# Changing a nanobody against a CsbD-like protein

The target is a bacterial CsbD-like domain-containing protein.

Target sequence: MQNNNKSIKDDWVKITRIIKARFKKITDDNIESMEENLELLTDHLQSIYGYTKDRADKELEKLKASIHAATKPKKKVSSKNEVSPNDTQQV

Starting nanobody, numbered sequentially along its chain: EVQLVESGGGLVQPGRSLTLSCAASGFTFRPKYMGWYRQAPGKQRELVAAIAFGLTSYADSVKGRFTISRDNAKNSIYLQMNSLRPEDTALYYCAAIAGVRDLEEYWGQGTQVTVSS

Here is the predicted structure of the unmutated complex.
Amino acid sequence: MQNNNKSIKDDWVKITRIIKARFKKITDDNIESMEENLELLTDHLQSIYGYTKDRADKELEKLKASIHAATKPKKKVSSKNEVSPNDTQQV
Amino acid sequence: EVQLVESGGGLVQPGRSLTLSCAASGFTFRPKYMGWYRQAPGKQRELVAAIAFGLTSYADSVKGRFTISRDNAKNSIYLQMNSLRPEDTALYYCAAIAGVRDLEEYWGQGTQVTVSS
């Protein structure tokens, strides 16, 4: 039985999973190459997805919000954010 | 060998400030994820602040009071703690994950912060 709380591995996996879920074309090699430079992420979005700089900046802000939401401590179970993003998007 | 060395803990009065430091060494490449966790007596360990790719995150209880920062040239992270409260009393740990291919958890020994009159 795995202990499934308080692990920093769980937090890191959440971050990398969010990046890959939002940007399917970002690879593990891309992530390993992104040392400390946020501009490399927006450069990757521009080169890989063809985004404008403005669009890449906006996507980075959305990514930051998603990471913040997923890494917040849970206080209680709440049904107030009942939107399910799972299968609501078209490909 | 990989080491994470914390410093800067101590006893302070409520309302005061303290800066924690964590130096990382022995990694082949700079760790992608670094963060501060804390554990108070009788409580579970909780995330305080983390930084990865220049992206920062904070626990709600410390947002606006604490600031994480990273100096890649020194391979170090810092936690500036302002407006300290007694409930911030805890053992503070530095933690790191190297990257997506090396998921081993690295932890420091911790530094004690005590906020009391």

Every structure and outcome here comes from prediction rather than measurement.

## Ala95Phe

Q: I'm curious: does Ala95Phe hold the target more firmly than the starting design, our first reference?

A: Yes, binding is predicted to be firmer, and the change is kept. This CDR3 position touches target Ile8 before and after, and the ring probably covers that hydrophobic side chain better. The gain comes despite a lost hydrogen bond from binder Tyr37 to target Asp11.

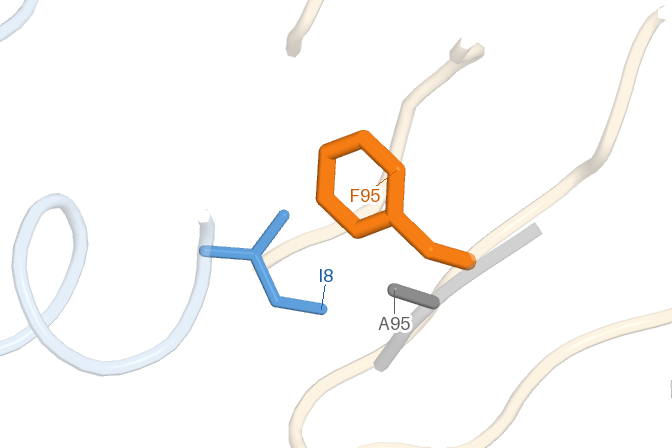
Ala95Phe beside target Ile8, with the old side chain gray, the new one orange and the target's residues blue. The close-ups each come from a single predicted structure, whose polar contacts are dashed; the text counts only contacts that most of the models share.

## Tyr33Leu, Tyr58Asn and Gly99Tyr

Q: What would you expect Tyr33Leu, Tyr58Asn and Gly99Tyr to do to binding?

A: The prediction is a severe weakening. In the reference, CDR1's Tyr33 lies against target Ile8, Trp12 and Ile15, CDR3's Gly99 hydrogen-bonds through its backbone to target Trp12, and CDR2's Tyr58 has no consistent partner. The candidate cannot be placed reliably, and no single change can be blamed.

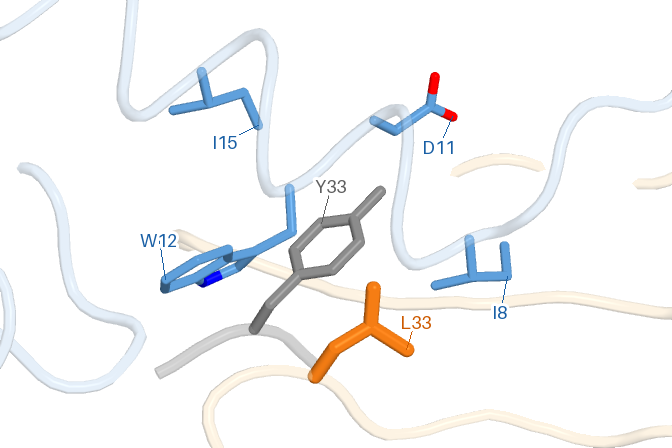
Tyr33Leu with target Ile8, Asp11, Trp12 and Ile15.

## Phe29Gly, Ser57Asn and Ile97Val

Q: I might order the candidate with Phe29Gly, Ser57Asn and Ile97Val. Does it bind better or worse?

A: Better, by prediction, so it becomes the reference. In CDR2, Asn57 hydrogen-bonds to target His68 and Thr71, perhaps reaching where serine could not. CDR3's Val97 keeps target Ile8 and Trp12 but leaves Lys9, while CDR1 position 29 makes no lasting contact either way. Their contributions cannot be separated.

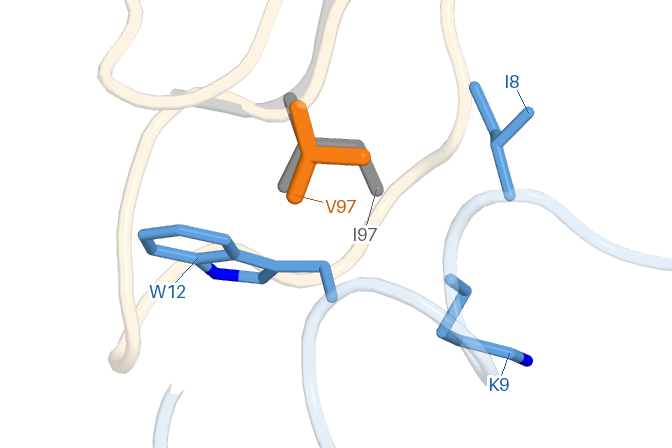
Ile97Val with target Ile8, Lys9 and Trp12.

## Thr56Ile

Q: Does Thr56Ile favor binding or disfavor it?

A: It disfavors predicted binding, so the reference stands. CDR2's Thr56 only grazes target Lys64. Isoleucine gains a backbone hydrogen bond to target His68, but binder Phe53 loses target Ile19 and Glu36, suggesting a disturbed loop.

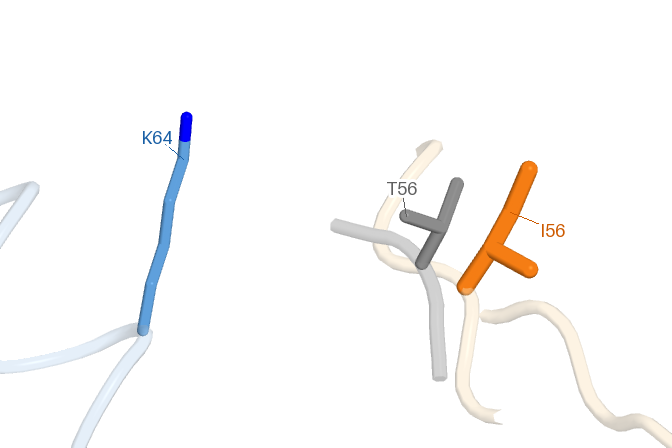
Thr56Ile near target Lys64.

## Leu55Tyr

Q: Thinking about Leu55Tyr. Worth it?

A: Probably not; binding is predicted to fall steeply. CDR2's Leu55 nestles among target Leu38, Leu41, Leu60, Leu63 and Lys64. Tyrosine instead meets target Ile67, His68 and Thr71, while binder Asn57 loses its hold on that histidine. The leucine-rich patch seems to suit an aliphatic side chain better than a polar-tipped ring.

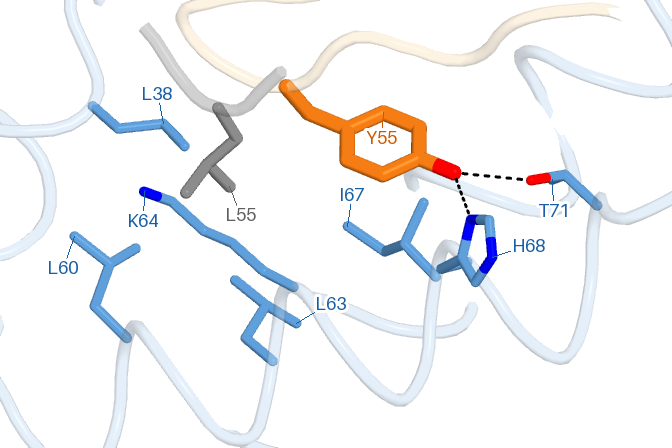
Leu55Tyr with target Leu38, Leu60, Leu63, Lys64, Ile67, His68 and Thr71.

## Gly54Trp

Q: Rank Gly54Trp against the reference: which binds more strongly?

A: The reference is predicted to be stronger. CDR2's Gly54 merely brushes the target, whereas tryptophan reaches its Leu38, Leu41, Leu60 and Leu63. However, binder Phe53 loses its backbone hydrogen bonds to target Glu36 and Leu38, which may outweigh the added packing.

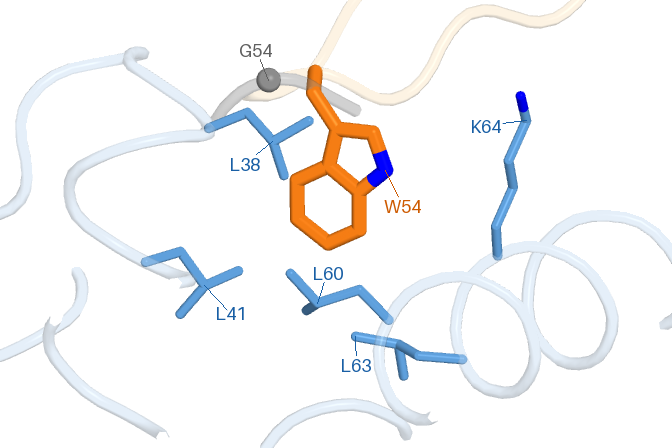
Gly54Trp with target Leu38, Leu41, Leu60 and Leu63.

## Gly99Trp

Q: I'd appreciate your insight: does Gly99Trp leave the target more firmly bound?

A: No, much less firmly, as modelled. This CDR3 position keeps its backbone bond to target Trp12 and adds contact with Glu32. Elsewhere, binder Phe53 loses target Ile19 and binder Leu55 loses target Leu41, so bulk here may unseat CDR2.

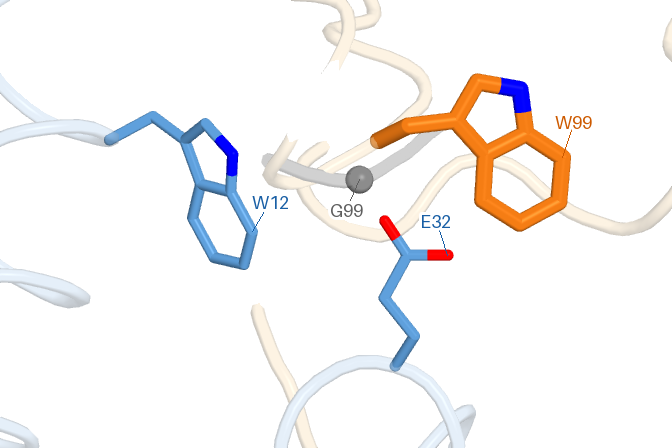
Gly99Trp with target Trp12 and Glu32.

## Phe53Leu

Q: What should Phe53Leu do to binding, if anything?

A: It is expected to strengthen it, and the change joins the reference. In CDR2, phenylalanine touches target Trp12, Ile19, Ile31, Met34, Glu36 and Leu41; leucine keeps only Met34 and a backbone bond to Glu36. Yet binder Ala52 now meets target Trp12, and binder Lys32 bonds to the backbone of target Ile31. The smaller side chain may let its neighbors settle closer.

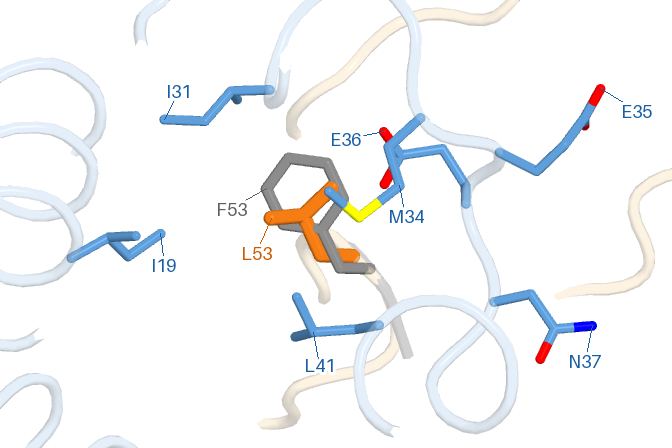
Phe53Leu with target Ile19, Ile31, Met34, Glu36 and Leu41.

## Leu103Ile

Q: Before I order Leu103Ile, does it bind better or worse than the reference?

A: Far worse, according to the prediction. CDR3's Leu103 rests on target Lys9 and Val13; isoleucine trades Val13 for Trp12 and adds a backbone bond to Lys9. Binder Lys32 and Ala52 lose their newly gained contacts. Branching nearer the backbone may spoil the fit.

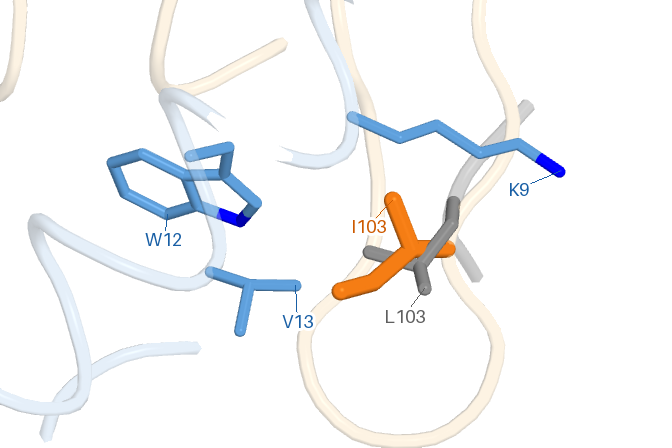
Leu103Ile with target Lys9, Trp12 and Val13.

## Lys32Tyr

Q: Is Lys32Tyr favorable or unfavorable for binding?

A: Strongly unfavorable, as computed. CDR1's Lys32 forms a salt bridge with target Glu36 and hydrogen-bonds to the target backbone at Ile31, Glu32 and Met34. Tyrosine retains only the packing against target Trp12 and Glu32, which points to the value of lysine's charged tip.

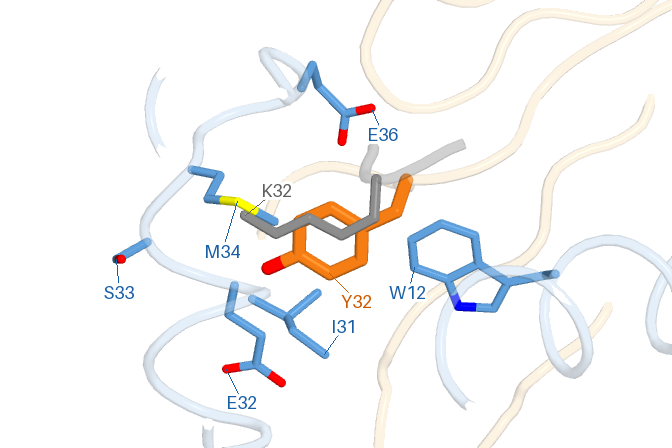
Lys32Tyr with target Trp12, Ile31, Glu32, Met34 and Glu36.

## Tyr33Thr, Leu55Lys and Val100Tyr

Q: Considering Tyr33Thr, Leu55Lys and Val100Tyr together. Worth a try?

A: Probably not; predicted binding drops sharply, and no dependable binding geometry emerges. The changes remove CDR1's ring from target Trp12, put a charge where CDR2 meets the target's leucines, and enlarge the CDR3 residue beside target Asp28 and Ile31. Any of these could be responsible.

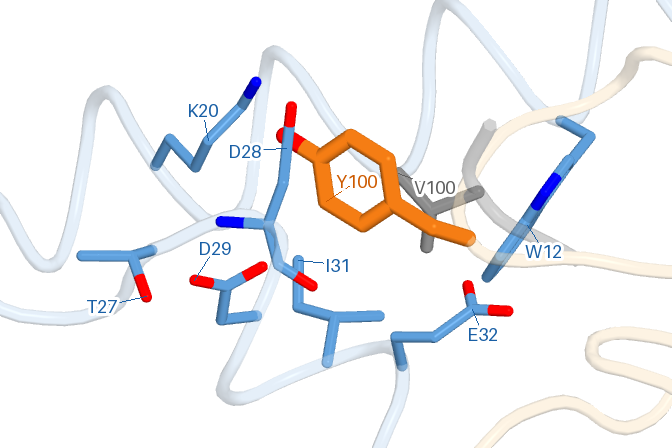
Val100Tyr laid onto the earlier design's pose, near target Trp12, Asp28, Ile31 and Glu32.

## Lys32Phe

Q: Which binds more strongly, Lys32Phe or the reference?

A: The reference, by a wide predicted margin. Phenylalanine lies against target Trp12, Glu32 and Glu35 but supplies neither lysine's salt bridge nor its hydrogen bonds. As with tyrosine, a ring seems a poor substitute for positive charge beside this acidic stretch.

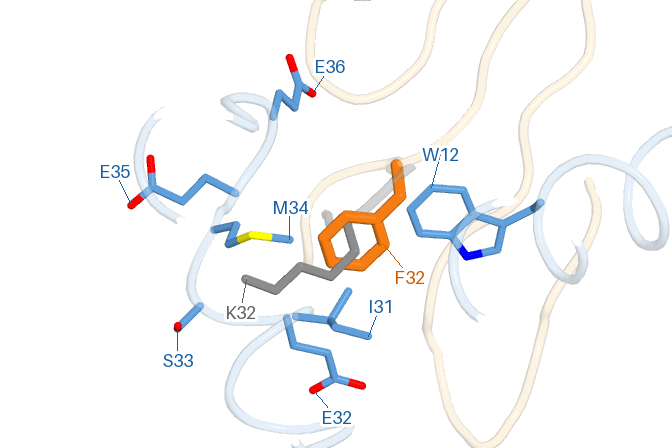
Lys32Phe with target Trp12, Glu32, Glu35 and Glu36.

## Tyr33Met

Q: I wonder, does Tyr33Met grip the target more firmly than the reference?

A: No, the modelled grip is far weaker. Methionine keeps target Trp12 and picks up Asp11, but gives up Ile8 and Ile15. A flexible chain probably cannot cover this hydrophobic helix face as the broad CDR1 ring does.

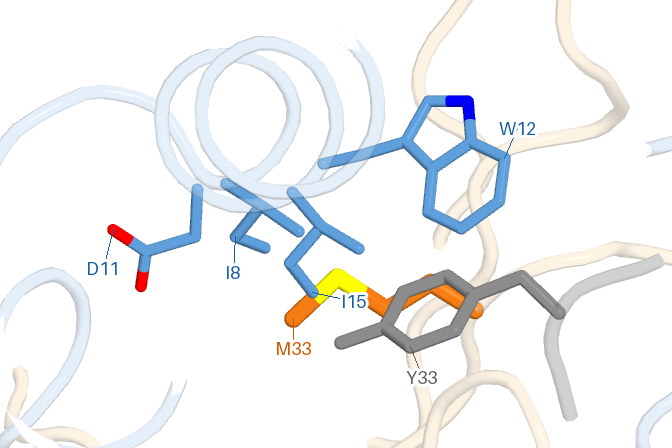
Tyr33Met with target Ile8, Asp11, Trp12 and Ile15.

## Val100Gly

Q: How would you expect Val100Gly to affect binding?

A: It is predicted to weaken it. CDR3's Val100 touches target Asp28 and Ile31 and makes a backbone bond to Glu32. Glycine holds none of these, and binder Lys32 loses bonds to the target backbone. Valine may both fill space and steady the loop.

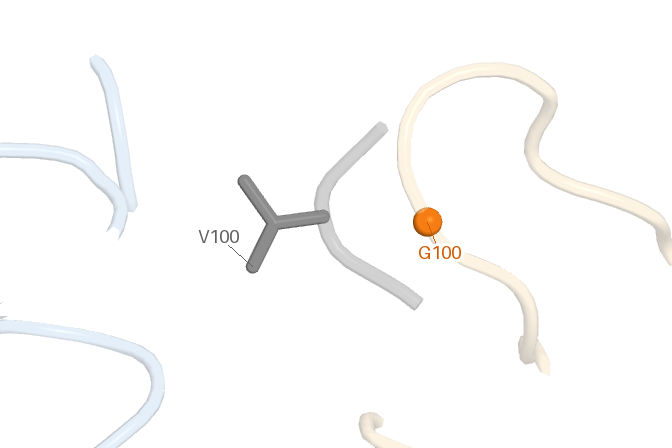
Val100Gly, with the old binder laid onto the new pose and no target residue close enough to draw.

## Ala52Leu

Q: If I order Ala52Leu, should I expect better or worse binding?

A: Much worse, the prediction says. In CDR2, leucine keeps alanine's contact with target Trp12 and adds Ile15, while binder Lys32 loses target Ile31 and binder Leu55 loses target Leu60. Crowding is plausible, though these contacts hardly explain so large a drop.

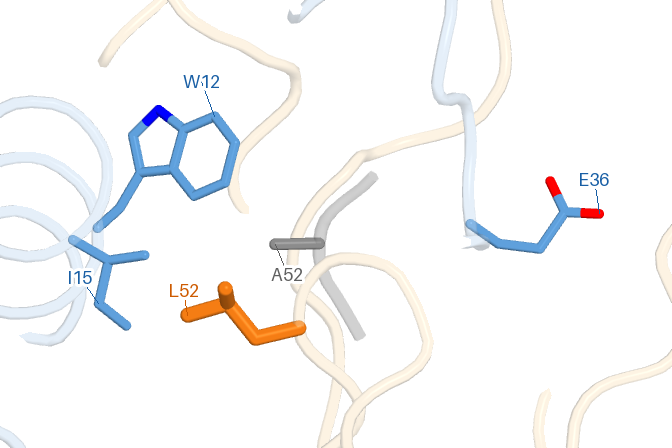
Ala52Leu with target Trp12, Ile15 and Glu36.

## Lys32Ile, Asn57Ser and Phe95Ala

Q: Do Lys32Ile, Asn57Ser and Phe95Ala together favor binding or disfavor it?

A: They heavily disfavor predicted binding, and the binder shifts position. Its Ile32 lacks lysine's salt bridge and hydrogen bonds, Ser57 drops the bonds to target His68 and Thr71, and Ala95 still touches target Ile8 with a smaller side chain. The loss cannot be apportioned among them.

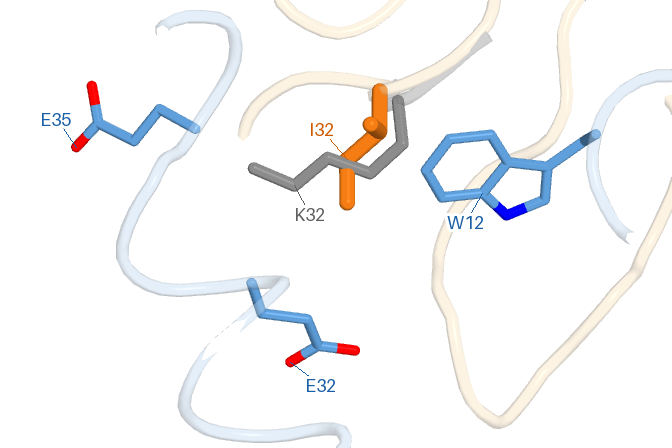
Lys32Ile, with the old binder laid onto the new pose, near target Trp12, Glu32 and Glu35.

## The resulting design

The best design is the Phe53Leu candidate, which also carries Phe29Gly, Ser57Asn, Ala95Phe and Ile97Val. Its predicted binding is far better than the starting design's, though confidence in the modelled interface is only moderate.

Final sequence: EVQLVESGGGLVQPGRSLTLSCAASGFTGRPKYMGWYRQAPGKQRELVAAIALGLTNYADSVKGRFTISRDNAKNSIYLQMNSLRPEDTALYYCFAVAGVRDLEEYWGQGTQVTVSS

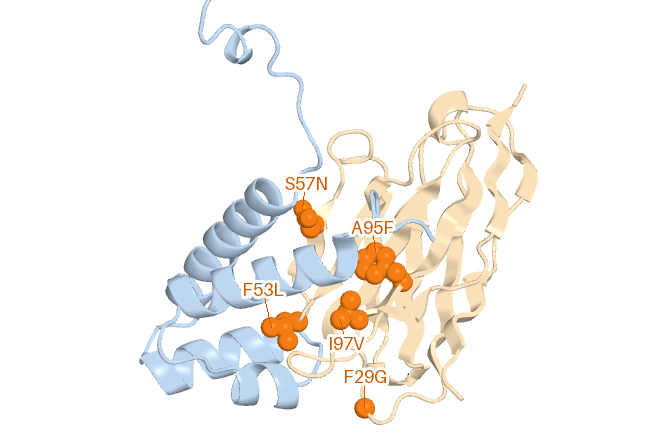
The final complex, with the target pale blue, the binder pale orange and the changed side chains as orange spheres.

## What this target wants

The predictions favor hydrophobic cover for the target helix running from Ile8 to Ile15: aromatic rings at binder positions 33 and 95, leucine at 103 and a small alanine at 52. They also favor binder Leu55 in the target's leucine patch, leucine over phenylalanine at 53, and binder Val100 against target Ile31.

Among polar contacts, they favor binder Lys32, whose charged tip meets target Glu36 and the nearby backbone. Binder Asn57 appears to suit target His68 and Thr71, though it is never tested alone.

They disfavor bulky replacements at binder positions 52, 54 and 99, rings at 32 and 55, isoleucine at 56 and 103, methionine at 33 and glycine at 100. Many of these add a local contact while costing others elsewhere, so judge each change across the whole interface.